# Shaping a minibinder for a Helcococcus PTS EIIA protein

The target is a PTS EIIA type-2 domain-containing protein from Helcococcus: MIKEIINENLVEVNINVKNREEAIRKGGELLEKNGFIEKSYVEAMIENLKENGAYIVLAPGIAFPHARPEYGAKKIGFSIITLENAIEFGNKTNDPVKLVVCISAVDHDTHLEAFAELVDIMADEEKLNNIMNAKNKNDILKNF

The starting design is a helical minibinder of 64 residues: MKLTEEEKKELRAAFMYAFLQILYDIKVDVDIEEIEEAEELEPEEKLEKYEKIFERLEEKIKNQ

Structure prediction before any mutation:
């Protein structure tokens, strides 16, 4: 299921960004260019962070940017980027962030199995370590 | 780095919490109070609760 959703066009490894907004834009651009979201959804993810804070940093070192589907989600999708240097998103418990997983989902097609698969991957210490220390896209993709 | 069994349970619980929060944010009918109440539990009990919540969501969606 998730293996059919994520591919090399949705992954970037060890990128340089100046701040949390740039990180979200990079991950959002992967989703936009590949038809998962509209540009308005990228802006919505950034506005969600600004208005509601860094609650999207839901695990140590990992942010899950997302927004309400009506702001431009077209279909379920995930982009995965790792950052060359971890950055502060503003979450006292889980900062700094090194892994950014932007999430697109629609309310009429929840694809709960894809979320369950993602939980299994992220909660697998070996797979998570492979992703966090990836040197190329395949180091991330091989875990899916 | 090798995690203890307790640390593995806590890691999985953290990701289940994260994704349940995301599901709530995208308007899946998630009981946010139940999730927040479970956060006070010990790791093994917390994980068991989150797994049950996830199973109920799957059943609810399947029956729609």
């Amino acid at each position: 299921m998730i293996k059919e959703i994520i591919n090399e066009n949705l992954v970037e490894v060890n990128i340089n960004v100046k701040n949390r907004e740039e990180a979200i834009r990079k991950g959002g651009e992967l989703l936009e260019k590949n038809g998962f979201i509209e540009k308005s959804y990228v802006e919505a993810m950034i506005e969600n962070l600004k208005e509601n804070g860094a609650y999207i940093v839901l695990a140590p070192g990992i942010a899950f940017p997302h927004a309400r589907p009506e702001y431009g989600a077209k279909k379920i999708g995930f982009s995965i980027i790792t950052l060359e240097n971890a950055i502060e998103f503003g979450n006292k418990t889980n900062d700094p962030v090194k892994l950014v997983v932007c999430i697109s989902a629609v309310d009429h097609d929840t694809h709960l199995e894809a979320f369950a698969e993602l939980v299994d991957i992220m909660a697998d210490e070996e797979k998570l370590n492979n992703i966090m220390n990836a040197k190329n896209k395949n180091d991330i993709l091989k875990n899916f | 780095m090798k995690l203890t069994e307790e640390e593995k349970k806590e890691l999985r619980a953290a990701f289940m919490y994260a994704f349940l929060q995301i599901l709530y944010d995208i308007k899946v009918d998630v009981d946010i109070e139940e999730i927040e109440e479970a956060e006070e539990l010990e790791p093994e009990e917390k994980l068991e609760k989150y797994e049950k919540i996830f199973e109920r969501l799957e059943e609810k969606i399947k029956n729609q």

The target's site includes a hydrophobic patch around Leu58, Phe64, Ile103, Leu112, Phe115 and Val119, bordered by polar residues such as Tyr55, His66, Arg68 and Asp120. The binder meets it with its first and third helices. All structures and binding outcomes here come from a computer model, not from measurement. Each round mutates the running best and is compared with it.

## The first helix and the hydrophobic patch

What does F19M/E58K do to the starting design? The calculation favors it, and it becomes the running best. On the binder's first helix, Met19 meets the same target residues as Phe19: Phe64, Phe115, Leu118 and Val119. A flexible chain may settle among them more easily than a rigid ring. On the third helix, Lys58 keeps the contact Glu58 had with the target's Leu112. Either mutation could be responsible.

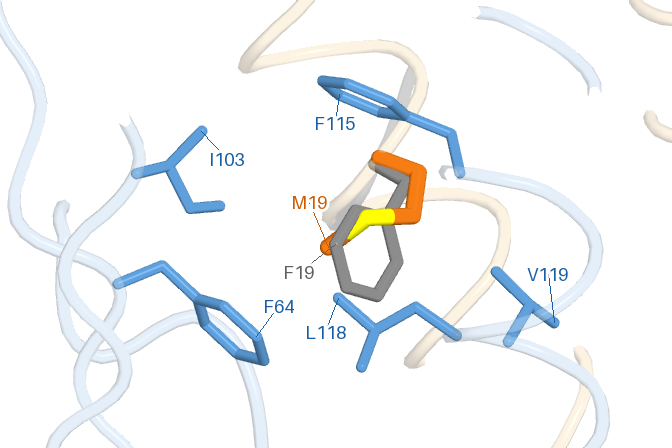
F19M beside the target's Phe64, Ile103, Phe115, Leu118 and Val119, with the old side chain gray, the new one orange and target residues blue. Only one of the repeated predictions is pictured each time, with dashes for its possible hydrogen bonds; the description keeps to bonds found in a majority of the models.

How does A14I/I22V fare? By the model, this variant is more likely to bind, and both mutations are kept. The binder's Ala14 only grazes the target's Leu58, whereas Ile14 reaches Ala59 and Pro60. Shortening the binder's Ile22 to valine gives up the target's Leu58 and Phe64 but retains His66, Ile103 and Phe115. Added hydrophobic contact at one position or an easier fit at the other could explain the gain.

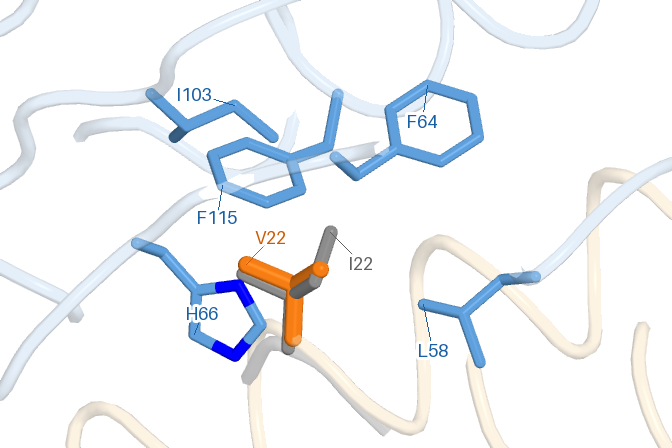
I22V with the target's Leu58, Phe64, His66, Ile103 and Phe115.

What happens with Q21R? It is favored by the calculation and joins the running best. Glutamine and arginine at this first-helix position both lie against the target's Tyr55 and Leu58. Arginine's longer chain and flat, charged tip may cover them better, although no new partner appears.

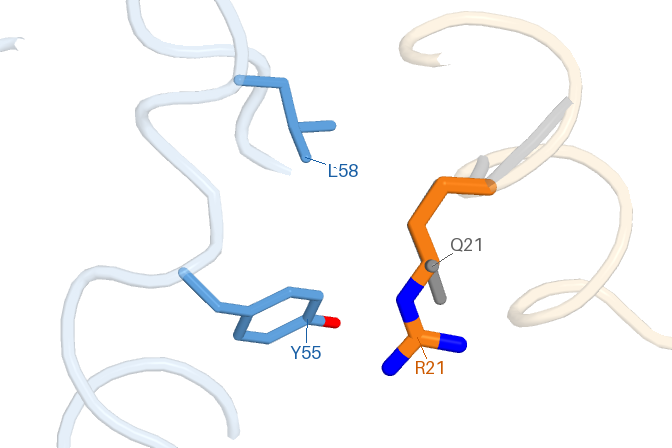
Q21R with the target's Tyr55 and Leu58.

## The binder's loop and third helix

Where does K27M/P43V lead? The model rates binding as more likely, so both mutations carry forward. Lys27, in the loop after the binder's first helix, sits close to the target's Arg68, positive against positive. Met27 removes that pairing and only brushes the target's Asp107 and Leu112. Nearby, the binder's Asp25 gains a backbone hydrogen bond to the target's Arg68, and Ile26 reaches the target's Ala105. Relief of repulsion is plausible, but P43V is not tested separately, though it has no lasting target contact.

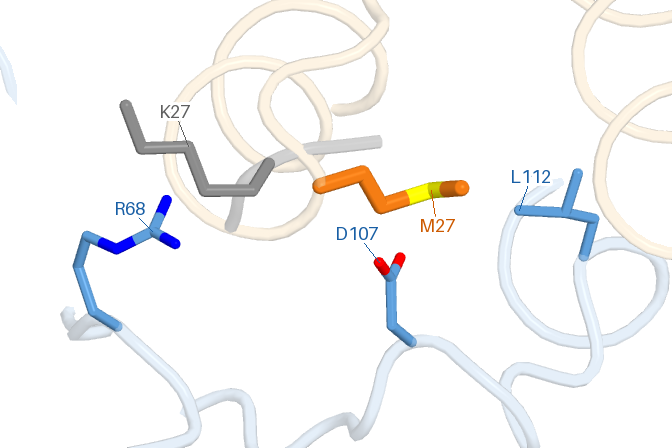
K27M with the target's Arg68, Asp107 and Leu112.

What is the effect of L57G? The calculation strongly disfavors it, and the running best keeps leucine. Either residue at this third-helix position makes only glancing contact with the target's Leu112, so direct contact explains little. Glycine tends to destabilize helices and may loosen the binder's fold. The backbone hydrogen bond between the binder's Asp25 and the target's Arg68 also disappears.

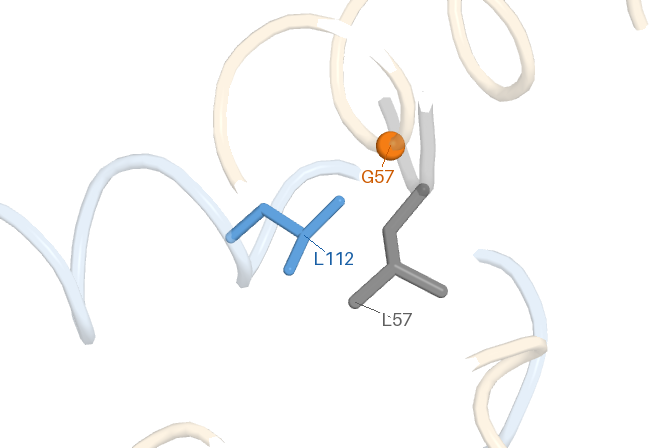
L57G with the target's Leu112.

## Along the first helix and out to the rim

How does the model judge Y17I/D25Q? The variant is less likely to bind and is set aside. The binder's Asp25 hydrogen-bonds to the target's Tyr55 and His66, with a backbone bond to Arg68. The longer Gln25 loses these bonds and simply rests against His66. Ile17 gives up Tyr17's faint contact with the target's Leu58, which the binder's Arg21 also loses. The cost could come from either position.

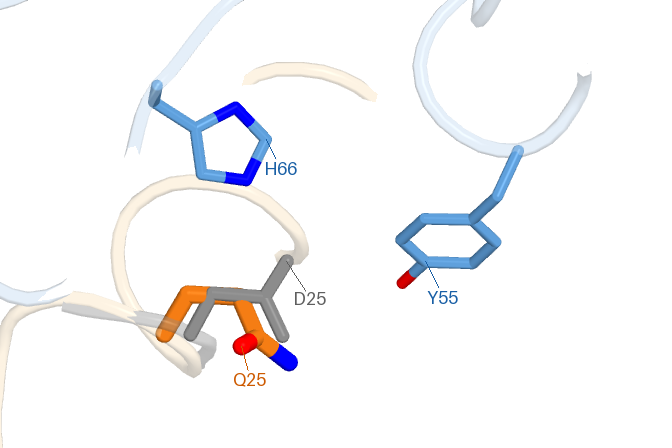
D25Q with the target's Tyr55 and His66.

What comes of R12E/L23R? It is heavily disfavored by the calculation and is dropped. The model cannot place this binder reliably, so only the old contacts offer clues. The binder's Arg12 forms a salt bridge with the target's Asp120, which glutamate would be expected to repel. The binder's Leu23 lies against the target's Leu112 and Phe115, an awkward place for arginine's charge.

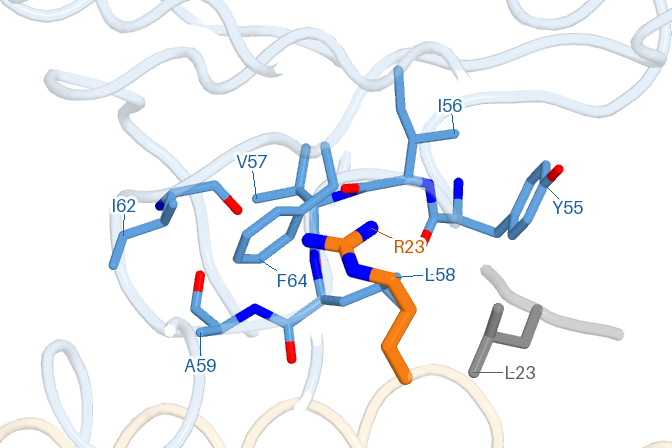
L23R, laid onto the earlier design's pose, with the target's Tyr55, Ile56, Val57, Leu58, Ala59, Ile62 and Phe64.

What about V28G/I61L? The calculation is essentially indifferent, and the running best stands. In the binder's loop, Gly28 loses the slight touch Val28 has with the target's Arg68. On the third helix, Leu61 keeps Ile61's contact with the target's Leu112 and adds Thr110. These rim contacts seem to matter little, unless the two effects cancel.

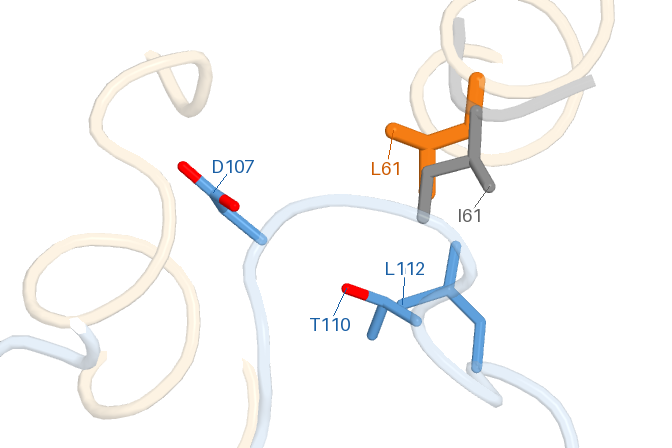
I61L with the target's Asp107, Thr110 and Leu112.

How is Y17W/V22Y received? The model finds it far less likely to bind, and neither mutation is kept. The binder's Trp17, like Tyr17, hardly reaches the target's Leu58. Tyr22 keeps Val22's contacts with the target's His66 and Ile103 and adds Phe115, but the binder's Arg12, Ala18 and Met19 lose contact with the target's Val119, Phe64 and Ile103, respectively. A ring at position 22 may prop the helix away from the surface, though Trp17 could contribute.

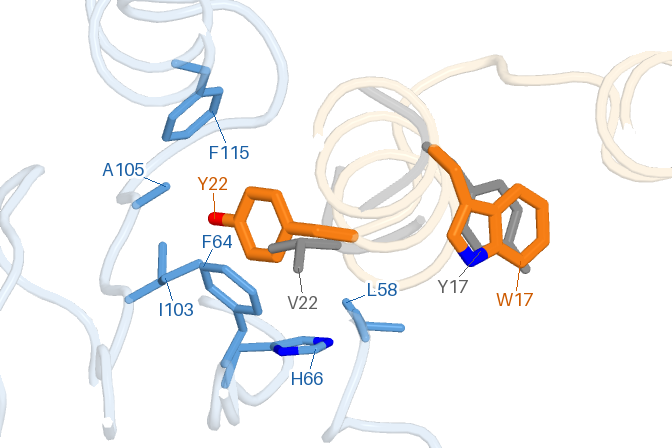
V22Y and Y17W with the target's Leu58, Phe64, His66, Ile103, Ala105 and Phe115.

What does E44D/R56K/I61F bring? Predicted binding stays about level, so the running best is unchanged. Binder positions 44 and 56, on the third helix, keep their charges and make no stable contact with the target. Phe61 meets the target's Leu112 just as Ile61 does, so the larger side chain finds no new partner.

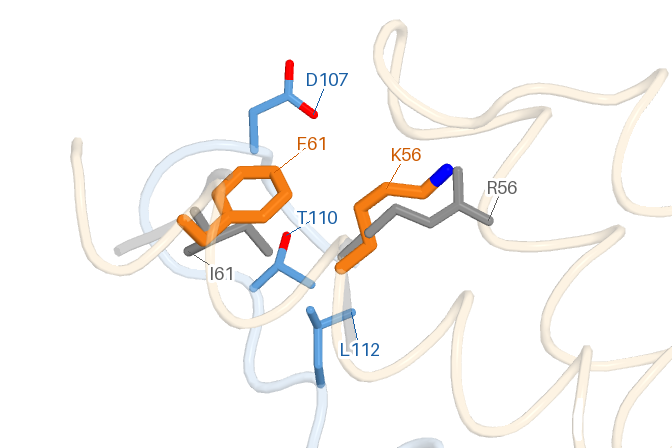
I61F and R56K with the target's Asp107, Thr110 and Leu112.

How does R12N/M19W turn out? The calculation disfavors it by a wide margin, and it is discarded. The binder's short, neutral Asn12 still touches the target's Ala123 but loses Arg12's salt bridge to Asp120 and contact with Val119. Trp19 has the same hydrophobic neighbors as Met19, yet the binder's Phe15 loses the target's Val119. The missing charge pair, crowding by tryptophan, or both may be responsible.

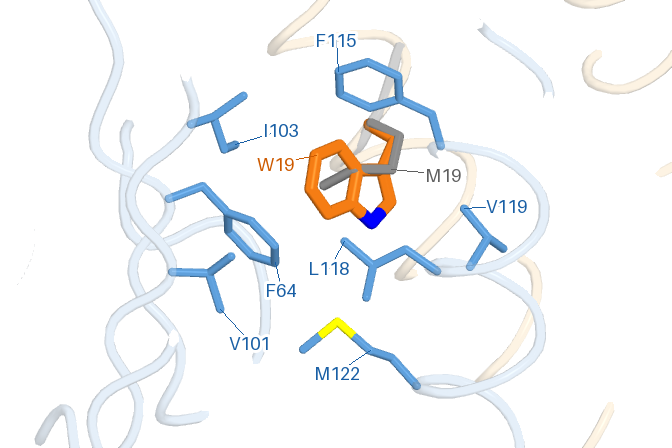
M19W with the target's Phe64, Val101, Ile103, Phe115, Leu118, Val119 and Met122.

What follows from V22H/D25N? Binding becomes much less likely by the model, and the pair is rejected. No dependable bound arrangement emerges, so the new contacts are unknown. Histidine would put a bulkier, polar ring where the binder's Val22 fits against the target's His66 and Ile103. Asparagine removes the charge from the binder's Asp25, which could alter its hydrogen bonds to the target's Tyr55 and His66.

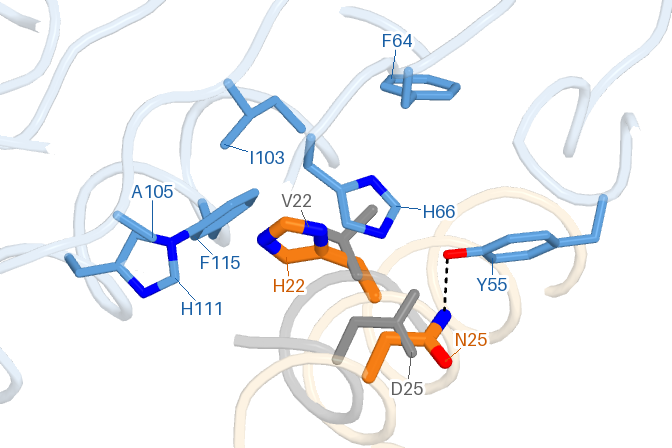
V22H and D25N with the target's Tyr55, Phe64, His66, Ile103, Ala105, His111 and Phe115.

What does I61F do alone? The calculation shows no real preference, and isoleucine stays. Both side chains contact the target's Leu112. Elsewhere, the binder's Lys58 gains a salt bridge to the target's Glu113, while Phe15 loses the target's Val119. Position 61 appears to tolerate hydrophobic side chains of several shapes.

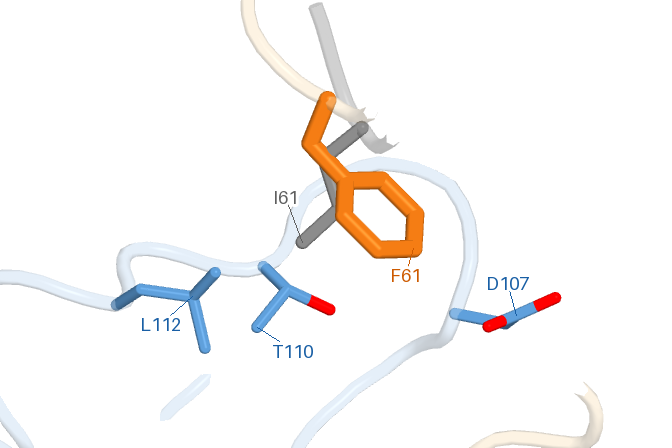
I61F with the target's Asp107, Thr110 and Leu112.

How does L11V/L23I compare? It is disfavored by the calculation, so the running best retains both leucines. The binder's shorter Val11 keeps the target's Ala123 but no longer reaches Glu125. Ile23 meets the target's Leu112 and Phe115 as Leu23 does. Both new residues branch close to the backbone, which suits a helix less well, so shape may matter along with the lost contact.

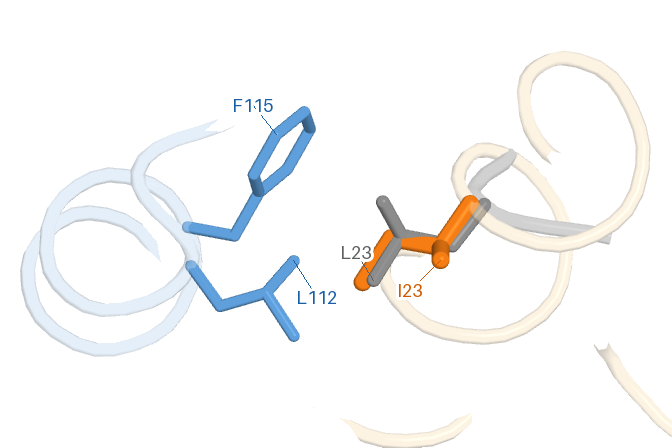
L23I with the target's Leu112 and Phe115.

## The binder's outer surface and the polar edges

What difference does E5K make? The model sees almost none, and the mutation is not adopted. Position 5 lies near the start of the binder's first helix, where neither glutamate nor lysine holds a contact with the target.

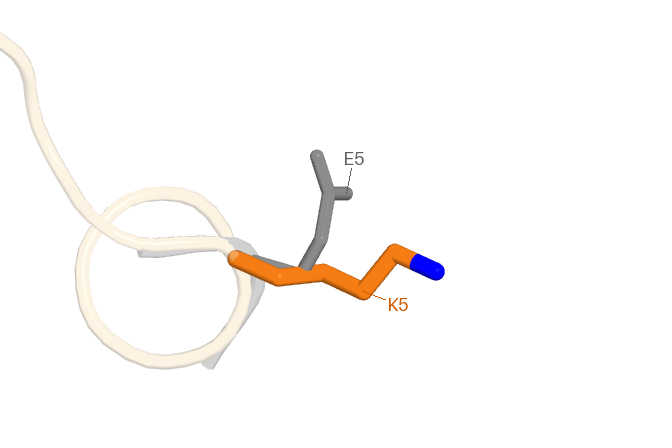
E5K, with no target residue close enough to be drawn.

And what of E5K/E40K/E44D? This combination is favored by the calculation and becomes the running best. The mutations lie one on each binder helix, and none has a persistent target contact before or after, so contacts do not explain the result. Making the binder less negative might suit the target's acidic residues at a distance. E5K alone makes little difference, and E40K is never tested by itself.

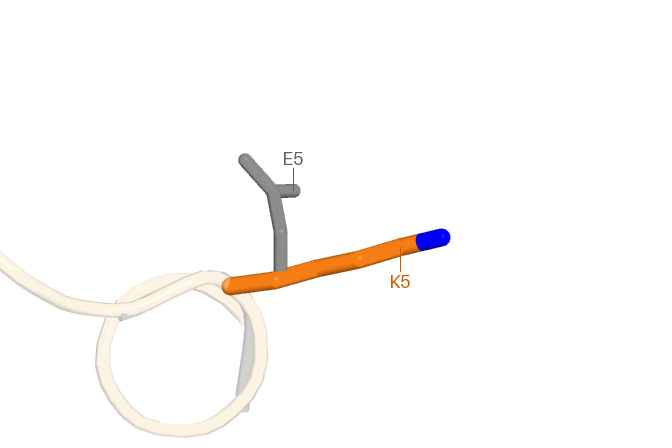
E5K in the triple mutant, with no target residue near enough to show.

What does the model make of R12K/R21F? The variant is less likely to bind and is not carried forward. The binder's Lys12 preserves Arg12's salt bridge to the target's Asp120 and its contact with Ala123, but loses Val119. Phe21 lies against the target's Tyr55 and Leu58, as Arg21 does, without the charge. Arginine's reach and polar tip may be useful at either position.

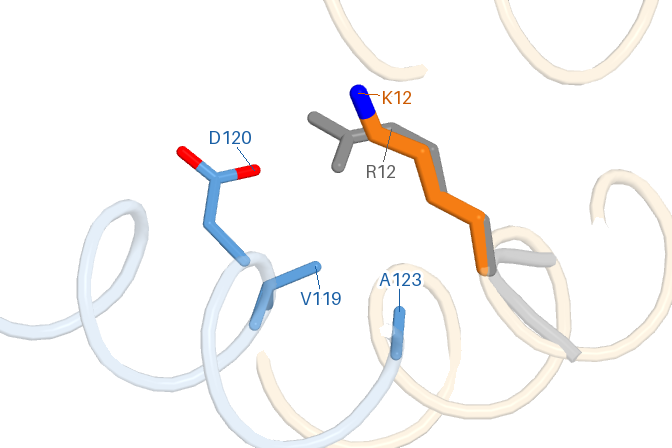
R12K with the target's Val119, Asp120 and Ala123.

Where does K2Y/D25V land? The calculation rates it about even, leaving the running best in place. The binder's Val25 loses Asp25's hydrogen bonds to the target's Tyr55 and His66, but rests against His66 and Ala67 and keeps the backbone bond to Arg68. Near the binder's N-terminus, Tyr2 loses Lys2's light contact with the target's Glu125. The side-chain bonds at position 25 thus seem replaceable, perhaps by a compact group that preserves the backbone bond, which Gln25 does not.

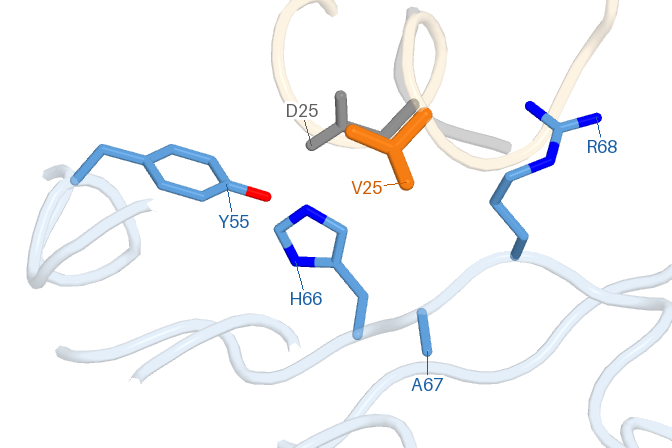
D25V with the target's Tyr55, His66, Ala67 and Arg68.

## The whole interface

The best design overall carries E5K/A14I/F19M/Q21R/I22V/K27M/E40K/P43V/E44D/E58K. By the model, it is far more likely to bind than the starting design, and its interface is predicted with confidence.

Its sequence is: MKLTKEEKKELRAIFMYAMLRVLYDIMVDVDIEEIEEAEKLEVDEKLEKYEKIFERLKEKIKNQ

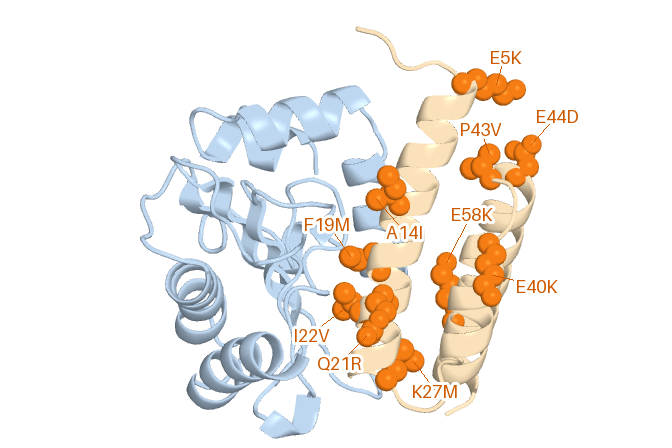
The final complex, with the target pale blue, the binder pale orange and the side chains that differ from the start as orange spheres.

The predictions favor a first helix that lays hydrophobic side chains along the target's patch. The binder's Phe15, never mutated here, sits among the target's Ile62, Phe64 and Met122. Around it, the favored design has flexible methionine at 19, compact valine at 22, isoleucine at 14 and leucine at 11 and 23. Most of these preferences rest on mutations tested together.

At the edges, the model favors the binder's Arg12 opposite the target's Asp120, Arg21 over the target's Tyr55 and Leu58, and an uncharged residue at 27 near the target's Arg68. Aspartate or valine can serve at 25, both keeping the backbone bond to Arg68. On the third helix, Phe54 covers the target's Phe115 and Ala116, while position 61 accepts isoleucine, leucine or phenylalanine.

The calculations argue against glycine at 57 and, with less certainty about the cause, against rings at 22, tryptophan at 19, a charge at 23 and replacing arginine at 12.